Mutating a minibinder against a cold-shock protein

The target, a cold-shock protein from an unclassified Bradyrhizobium (possibly one domain of it): MPIARVTFVNQNRGFGFLRPESERDADLFFPVSNVVTDFDSIEVGDRVDYETLHDDRKPVGRQSKAVAVRVIGR

The starting minibinder, 89 residues long: SLLREVLRELNRPELPDLGVGASTRRDGRVVVKIVIAEGGNVDDAFVGQVIFDPSEERAGLRRALEIIERETRDRRIRRVARRLLRRVQ

Predicted structure:
Amino acid sequence: MPIARVTFVNQNRGFGFLRPESERDADLFFPVSNVVTDFDSIEVGDRVDYETLHDDRKPVGRQSKAVAVRVIGR
Amino acid sequence: SLLREVLRELNRPELPDLGVGASTRRDGRVVVKIVIAEGGNVDDAFVGQVIFDPSEERAGLRRALEIIERETRDRRIRRVARRLLRRVQ
């Protein structure tokens, strides 16, 4: 499973961003529905594992997101 | 700072379909992330970002606000974006 750090969370709006440890410049969006652990406890800096979902058929700006996001540490 | 003030205005509770955040990369550049939902649904949200050097903060914020103005369908969000554009220009 790829590993990332949470770089941003907006708990009121229900989303965040993560930065993969293997990809230096890519932050990846995740909505609350894609978090399998407790979204309300996620903090910036948390370590997560995740999967990437990409759909070429969607418009630019809507093609990629993280799924199966799980906090694995601080 | 101007970044913090703009983010505070964009994240007001009155604008539930807009979410904006910022982070700093290792090389010192700022990334402003933009999420525009429809009816509160972030699963289909527009996601964009603007990356800029801290010395070009005004230009970077202007670009972020222009994206928001262009992509939103909410007249309240558009009005706030236009007001903030005048402040950063």

The site centers on the target's strands, where Phe15, Phe17 and Phe29 form an aromatic patch. Around it lie target loops carrying Arg13, the acidic Asp25 and Asp27, and Gly61 and Arg62. The starting binder meets this surface with three strands and nearby loops. All structures and outcomes here are computed, and none is measured. Each mutant is made from the best design so far, the incumbent, and compared with it. Mutated residues always belong to the binder.

1. What happens with asparagine in place of Gln49? This glutamine, on the third strand, has no lasting contact with the target. The mutation is predicted to be damaging and is dropped. The mutant cannot be placed reliably on the target, and the starting contacts do not explain why a shorter amide should matter.

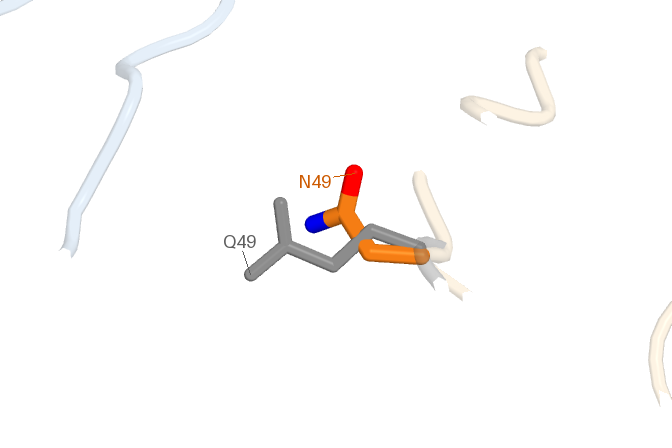
Asparagine in place of Gln49, with no target residue near enough to draw; close-ups show the old side chain in gray, the new one in orange and target residues in blue. Dashes in these pictures mark polar contacts in a single prediction; a bond that most other predictions lack is treated as absent in the text.

2. How does the binder fare with methionine in place of Leu15 and asparagine in place of Arg29? Leu15, in a loop, hydrogen-bonds through its backbone to target Arg13, while Arg29, on the second strand, makes no regular contact. The pair is predicted to be tolerated, without displacing the incumbent. Met15 keeps the bond, probably because it needs no particular side chain, and Asn29 stays clear of the target.

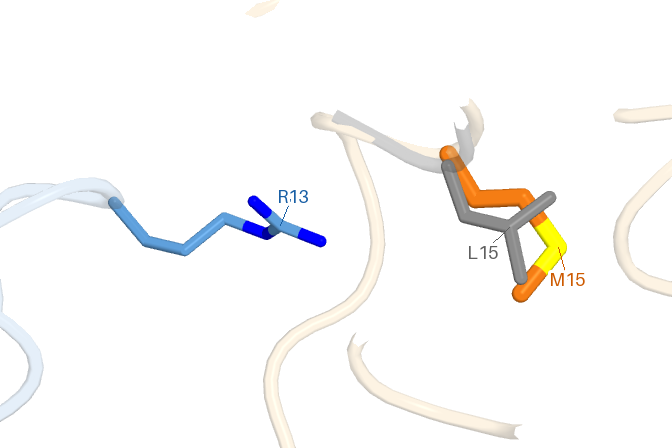
Methionine in place of Leu15, with target Arg13.

3. What about arginine in place of Glu38? This loop glutamate only grazes target Arg62. The calculation disfavors the mutant, so Glu38 stays. No dependable binding arrangement emerges. A plausible cause is repulsion between the new positive charge and target Arg62.

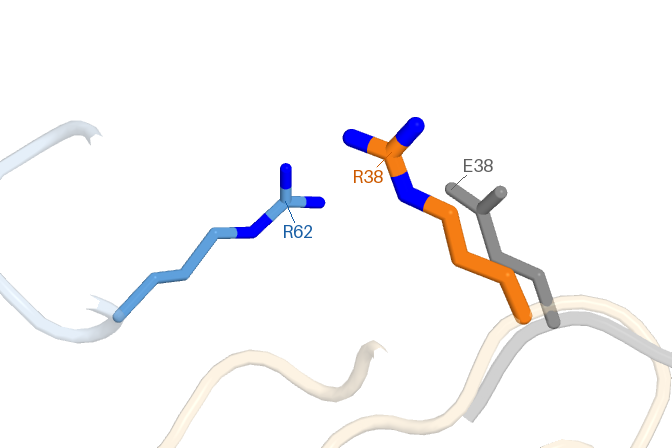
Arginine in place of Glu38, with target Arg62.

4. What follows from proline in place of Gly19 and asparagine in place of Arg25, both on the first strand? Gly19 brushes target Phe15. Arg25 rests on target Asp25, hydrogen-bonds to the backbone of target Arg24 and Asp25, and sits near the like charge of target Arg19. Predicted binding is about the same, and neither mutation is kept. Pro19 packs against target Arg13 and Phe15, and Asn25 hydrogen-bonds to target Asp25. However, binder residues 12, 15 and 18 lose their backbone bonds to target Arg13, so gains and losses may cancel.

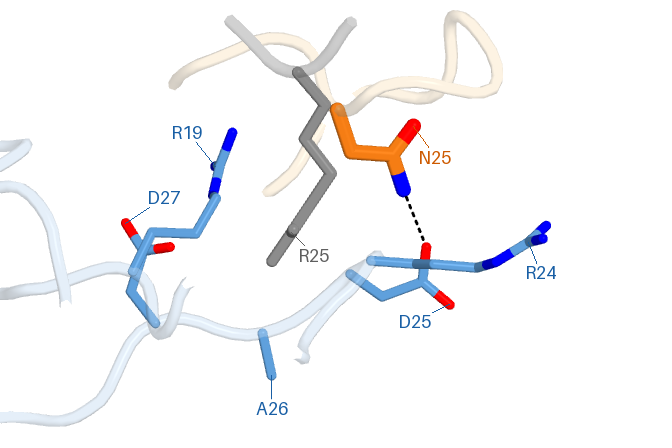
Asparagine in place of Arg25, with target Arg19, Arg24, Asp25, Ala26 and Asp27.

5. Does glutamate in place of Arg87 make a difference? The arginine lies in the third helix and does not engage the target. The charge reversal is predicted to be neutral and is not carried forward. Glu87 is likewise out of contact, which probably accounts for the result, although a salt bridge appears elsewhere, between binder Arg29 and target Asp25.

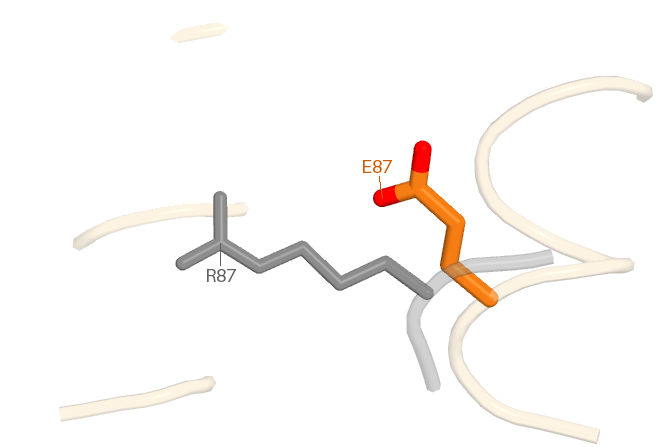
Glutamate in place of Arg87, with no target residue near enough to draw.

6. What is the effect of isoleucine in place of Ala45? This loop alanine lightly touches target Gly61 and Arg62. The mutant is expected to be a far weaker binder and is discarded. Its position on the target becomes uncertain. Ala45 lies between binder Asp44 and Phe46, which both contact that same target loop, and a bulky, branched side chain may not fit there.

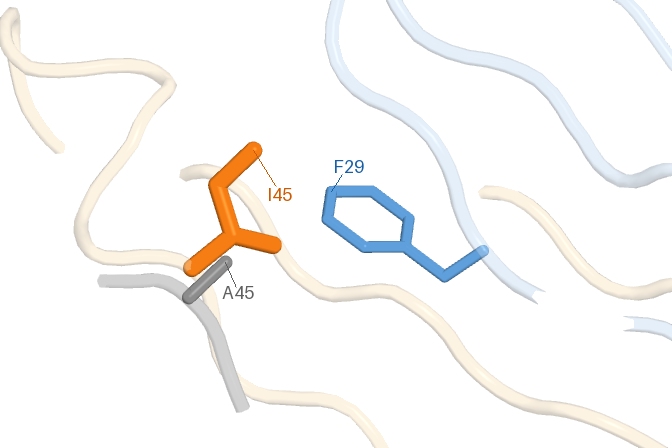
Isoleucine in place of Ala45, with target Phe29.

7. How does leucine in place of Phe46 compare? The phenylalanine, on the third strand, lies against target Gly61. This mutant is predicted to bind more weakly, so the incumbent stands. The model no longer settles on a convincing complex. Glycine leaves its backbone exposed, and a flat ring probably covers that surface better than branched leucine can.

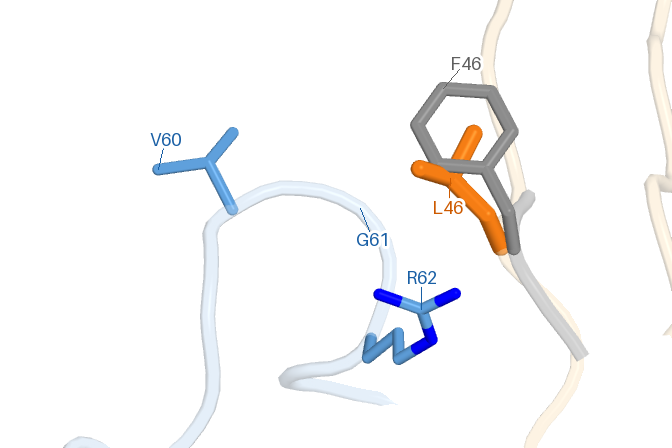
Leucine in place of Phe46, with target Val60, Gly61 and Arg62.

8. What comes of tyrosine in place of Val35? From the second strand, this valine nestles among target Phe15, Phe17 and Phe29. The mutation is disfavored by the calculation and is left behind. No trustworthy docking is found. Aromatic rings often pack well together, but a space that suits valine may be too small for tyrosine.

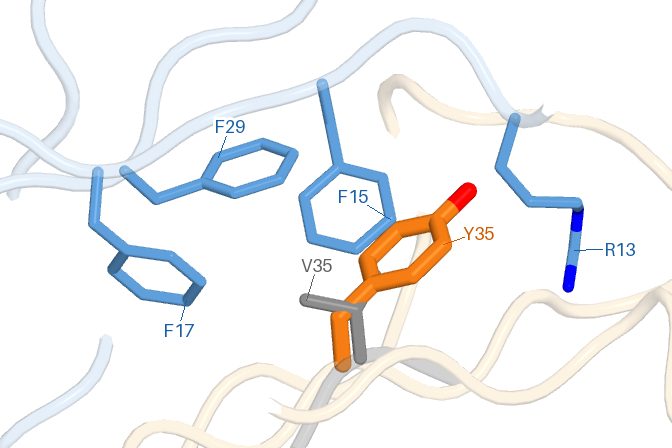
Tyrosine in place of Val35, with target Arg13, Phe15, Phe17 and Phe29.

9. And tyrosine in place of Val42? This loop valine packs against target Pro31. The mutation is predicted to be advantageous, and the mutant becomes the incumbent. Tyr42 lies against target Arg13 and Phe15 instead. Elsewhere, binder Asp44 gains a salt bridge to target Lys65, binder Phe46 touches target Arg62, and binder Arg25 is no longer close to target Arg19. The ring may help by meeting both an arginine and another ring, but the benefit could equally come from these shifts around it.

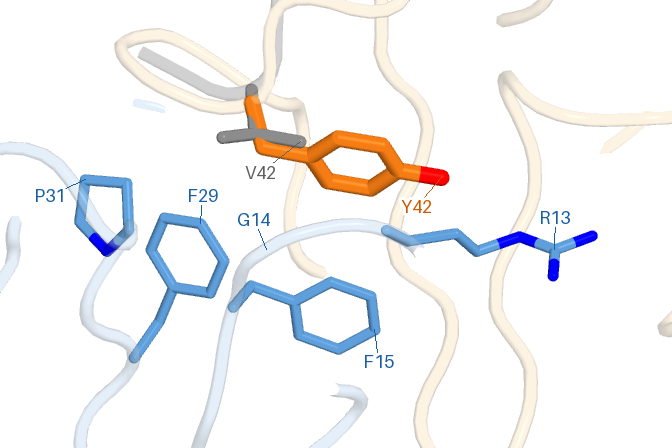
Tyrosine in place of Val42, with target Arg13, Gly14, Phe15, Phe29 and Pro31.

10. What results from methionine in place of Arg12 and lysine in place of Gly48? Arg12, in a loop, makes a backbone hydrogen bond to target Arg13, and Gly48, on the third strand, has no persistent contact. The calculation favors the double mutant, and both mutations join Tyr42 in the incumbent. Met12 keeps the backbone bond and Lys48 finds no target partner, so the contacts do not explain the gain. Removing a positive charge near target Arg13 might help, as might steadying a strand by replacing glycine, but neither mutation can be credited alone.

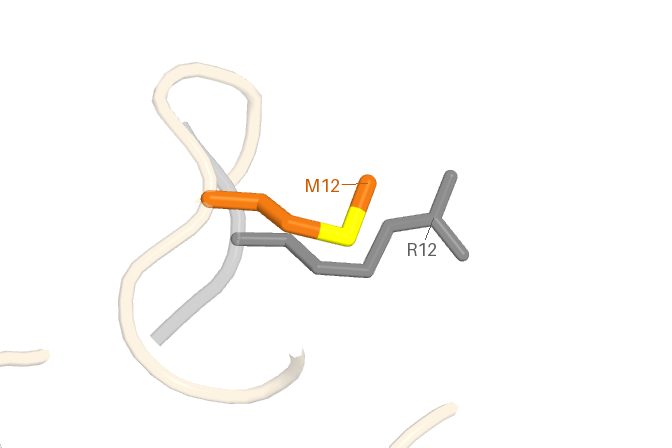
Methionine in place of Arg12, with no target residue near enough to draw.

11. What does lysine in place of Phe46 do? In the incumbent, the ring still covers target Gly61. The mutant is predicted to bind far more weakly and is set aside. Lys46 lies against target Arg62 instead, bringing like charges together. It probably pays both for losing the flat ring, as leucine did, and for the repulsion.

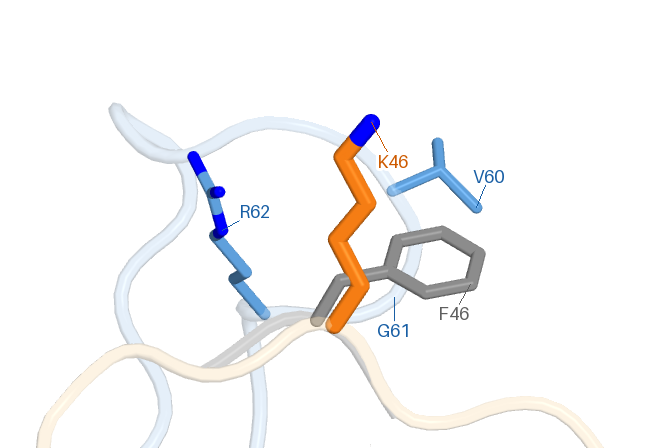
Lysine in place of Phe46, with target Val60, Gly61 and Arg62.

12. What of tyrosine in place of Phe46, the same residue over target Gly61? This mutation is predicted to be tolerated, with no advantage, so phenylalanine remains. Tyr46 rests on the glycine just as before. Taken with leucine and lysine, this suggests that the aromatic ring is what counts, while the hydroxyl adds little.

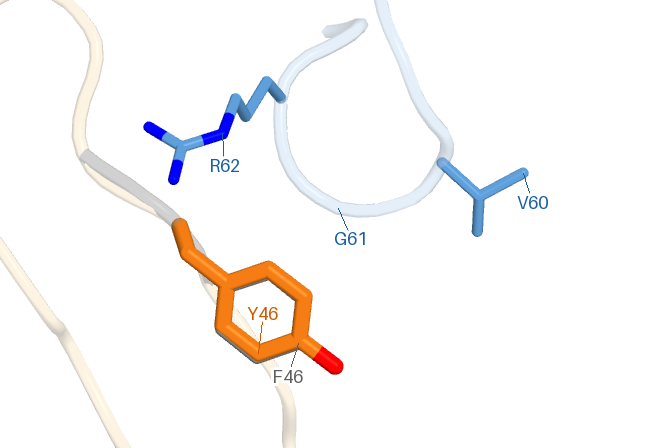
Tyrosine in place of Phe46, with target Val60, Gly61 and Arg62.

13. How does the design respond to tyrosine in place of Lys33? This second-strand lysine packs against target Phe17 and Asp27 and forms a salt bridge with the aspartate. The mutant is expected to be a much stronger binder and takes over as incumbent. Tyr33 packs against target Phe8, Phe17 and Asp27 and hydrogen-bonds to target Thr7 and Asp27. Binder Ser23 now touches target Thr7, and both it and binder Thr24 hydrogen-bond to target Arg19, though binder Asp44 loses its bridge to target Lys65. Tyrosine seems to suit this border between aromatic and polar surface, offering a ring to one side and a hydroxyl to the other.

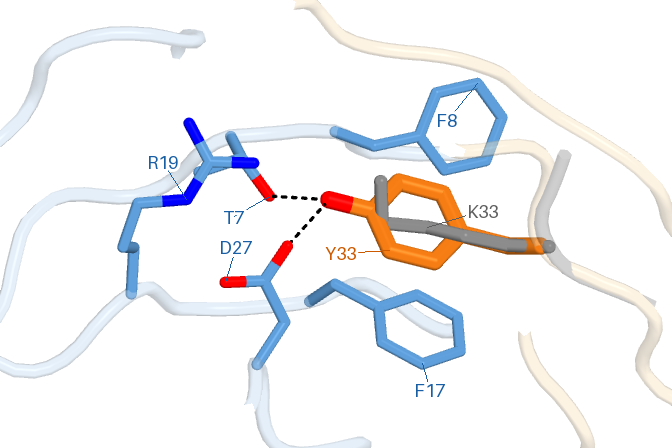
Tyrosine in place of Lys33, with target Thr7, Phe8, Phe17, Arg19 and Asp27.

14. What happens with valine in place of Glu38? In the current incumbent, the glutamate forms a salt bridge with target Arg62. Predicted binding hardly changes, and the mutation is not adopted. Val38 only skims the arginine. The bridge therefore seems dispensable, and the earlier result with arginine more likely reflects its positive charge or length than the loss of glutamate.

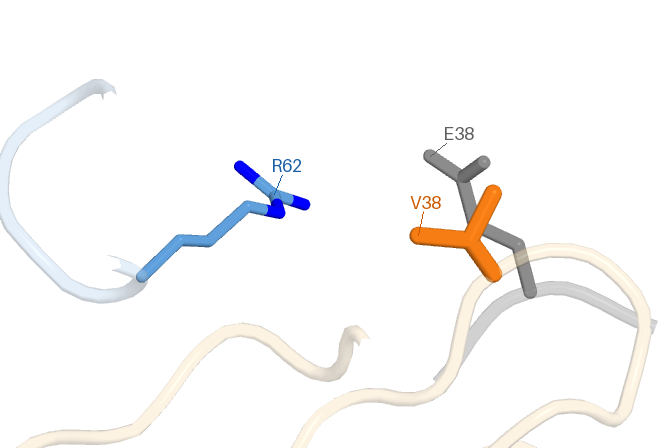
Valine in place of Glu38, with target Arg62.

15. What about lysine in place of Arg25 together with glutamine in place of Glu38? Arg25 now forms a salt bridge with target Asp27, hydrogen-bonds to the backbone of target Glu23 and lies against the like-charged target Arg19. Glu38 pairs with target Arg62. The calculation neither favors nor disfavors the mutant, and the incumbent stays. Lys25 retains only its nearness to target Arg19, and Gln38 loses contact. These peripheral salt bridges may be worth little because water competes for the charges.

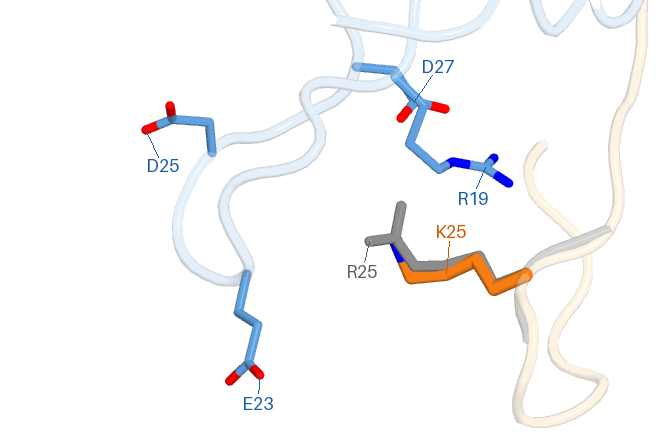
Lysine in place of Arg25, with target Arg19, Glu23, Asp25 and Asp27.

16. What is the effect of glutamate in place of Gly21? This first-strand glycine makes glancing contact with target Phe8. The mutation is predicted to be damaging, so glycine is retained. Glu21 presses against the ring, while binder Ser23 loses its packing on target Thr7 and binder Tyr42 loses a hydrogen bond to target Arg13. A carboxylate is a poor partner for a phenyl face, and the added bulk may push the strand away.

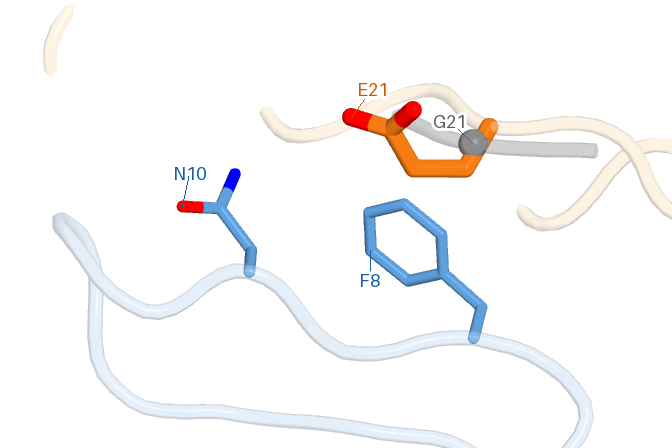
Glutamate in place of Gly21, with target Phe8 and Asn10.

17. How does alanine in place of Gly19 fare? The glycine sits at the fringe of target Arg13 and Phe15. The mutation is predicted to be tolerated but is not kept. Ala19 packs against target Phe15, while binder Met12, Arg26 and Val35 lose contacts with target Arg13, Glu23 and Phe29, respectively. As in the proline mutant, added packing may be offset by losses elsewhere.

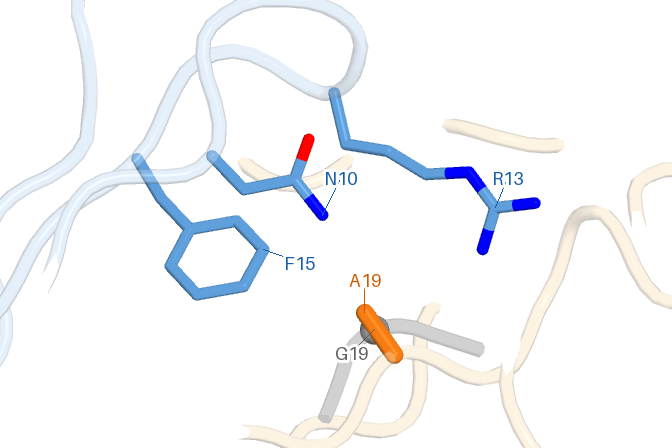
Alanine in place of Gly19, with target Asn10, Arg13 and Phe15.

18. What follows from valine in place of Tyr42, restoring the starting residue? The tyrosine hydrogen-bonds to target Arg13 and packs against it and target Phe15. The mutant is expected to bind about as well as the incumbent, which keeps Tyr42. Val42 returns to target Pro31. Binder Asp44 switches its salt bridge from target Lys58 to Arg62, and binder Glu38 loses its own. Tyrosine's earlier advantage apparently depends on context and may fade once the other retained mutations are present.

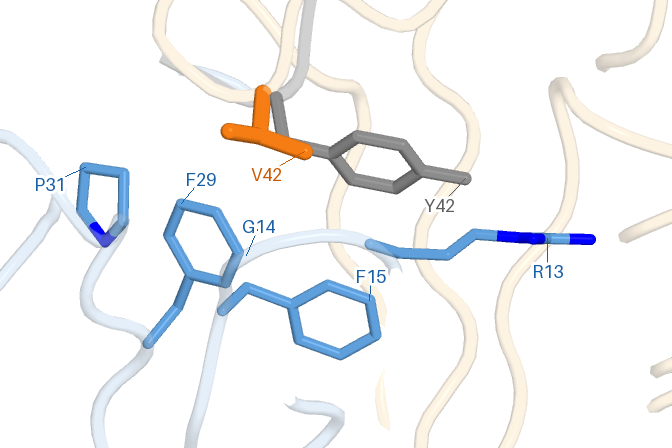
Valine in place of Tyr42, with target Arg13, Gly14, Phe15, Phe29 and Pro31.

19. What comes of leucine in place of Gly19 and glutamate in place of Tyr42? Both old residues meet target Arg13 and Phe15, the glycine faintly and the tyrosine through packing and a hydrogen bond to the arginine. The pair is disfavored by the calculation and is not adopted. Leu19 packs against both target residues, while Glu42 lies on target Pro31. Binder Met12 and Leu15 lose their backbone bonds to target Arg13, though binder Pro16 gains one. Leucine may crowd this edge, or glutamate may be ill suited to a nonpolar neighbor, but the effects cannot be separated.

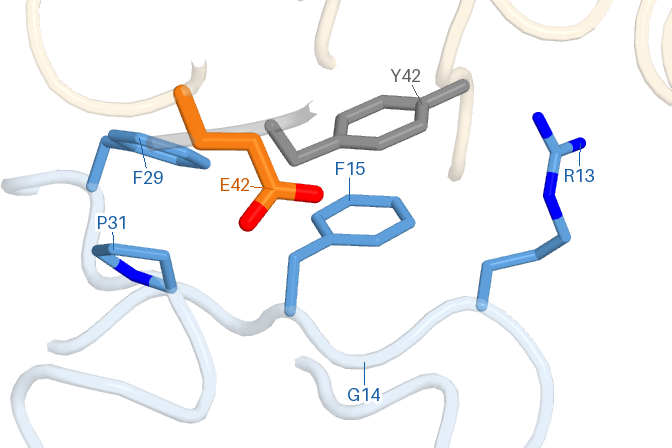
Glutamate in place of Tyr42, with target Arg13, Gly14, Phe15, Phe29 and Pro31.

The best design overall is mutant 13, which carries Met12, Tyr33, Tyr42 and Lys48. It is predicted to bind far more tightly than the starting design, and its interface is modelled with confidence.

Its sequence: SLLREVLRELNMPELPDLGVGASTRRDGRVVVYIVIAEGGNYDDAFVKQVIFDPSEERAGLRRALEIIERETRDRRIRRVARRLLRRVQ

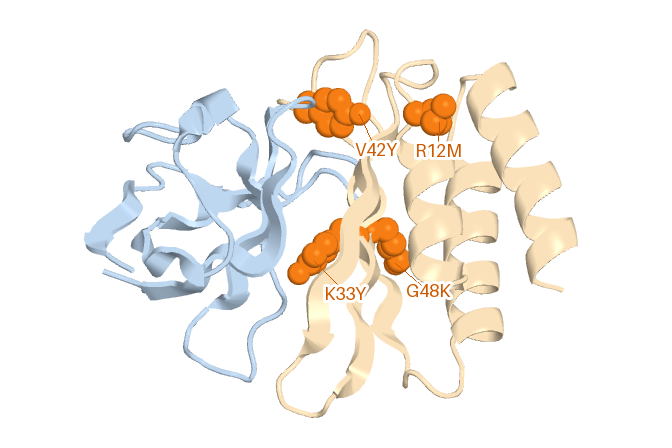
The final complex, with the target in pale blue, the binder in pale orange and side chains that differ from the start as orange spheres.

What does this target want from a binder? The predictions favor compact nonpolar side chains on its central phenylalanines, supplied by binder Val35 and Val47, with the latter also bonding backbone to backbone with target Gly61. They favor an aromatic ring at binder position 46, over that glycine. The clearest predicted gain comes from tyrosine at binder position 33, where it can pack against target Phe8 and Phe17 and hydrogen-bond to target Thr7 and Asp27.

At the edges, the binder's backbone around positions 11 to 18 holds target Arg13, and binder Asp43 and Asp44 engage target Ser33, Lys58, Arg62 and Lys65. Binder position 42 accepts tyrosine or valine in the final context, Met12 and Lys48 are favored as a pair, and the salt bridges from binder positions 25 and 38 appear optional.

The predictions argue against positive charge near target Arg62 from binder positions 38 and 46. They also disfavor tyrosine at binder position 35, isoleucine at 45, leucine at 46, glutamate at 21, asparagine at 49, and leucine at 19 combined with glutamate at 42. Where a small binder residue already lies close to the target, keeping it small is generally the safer choice in these calculations.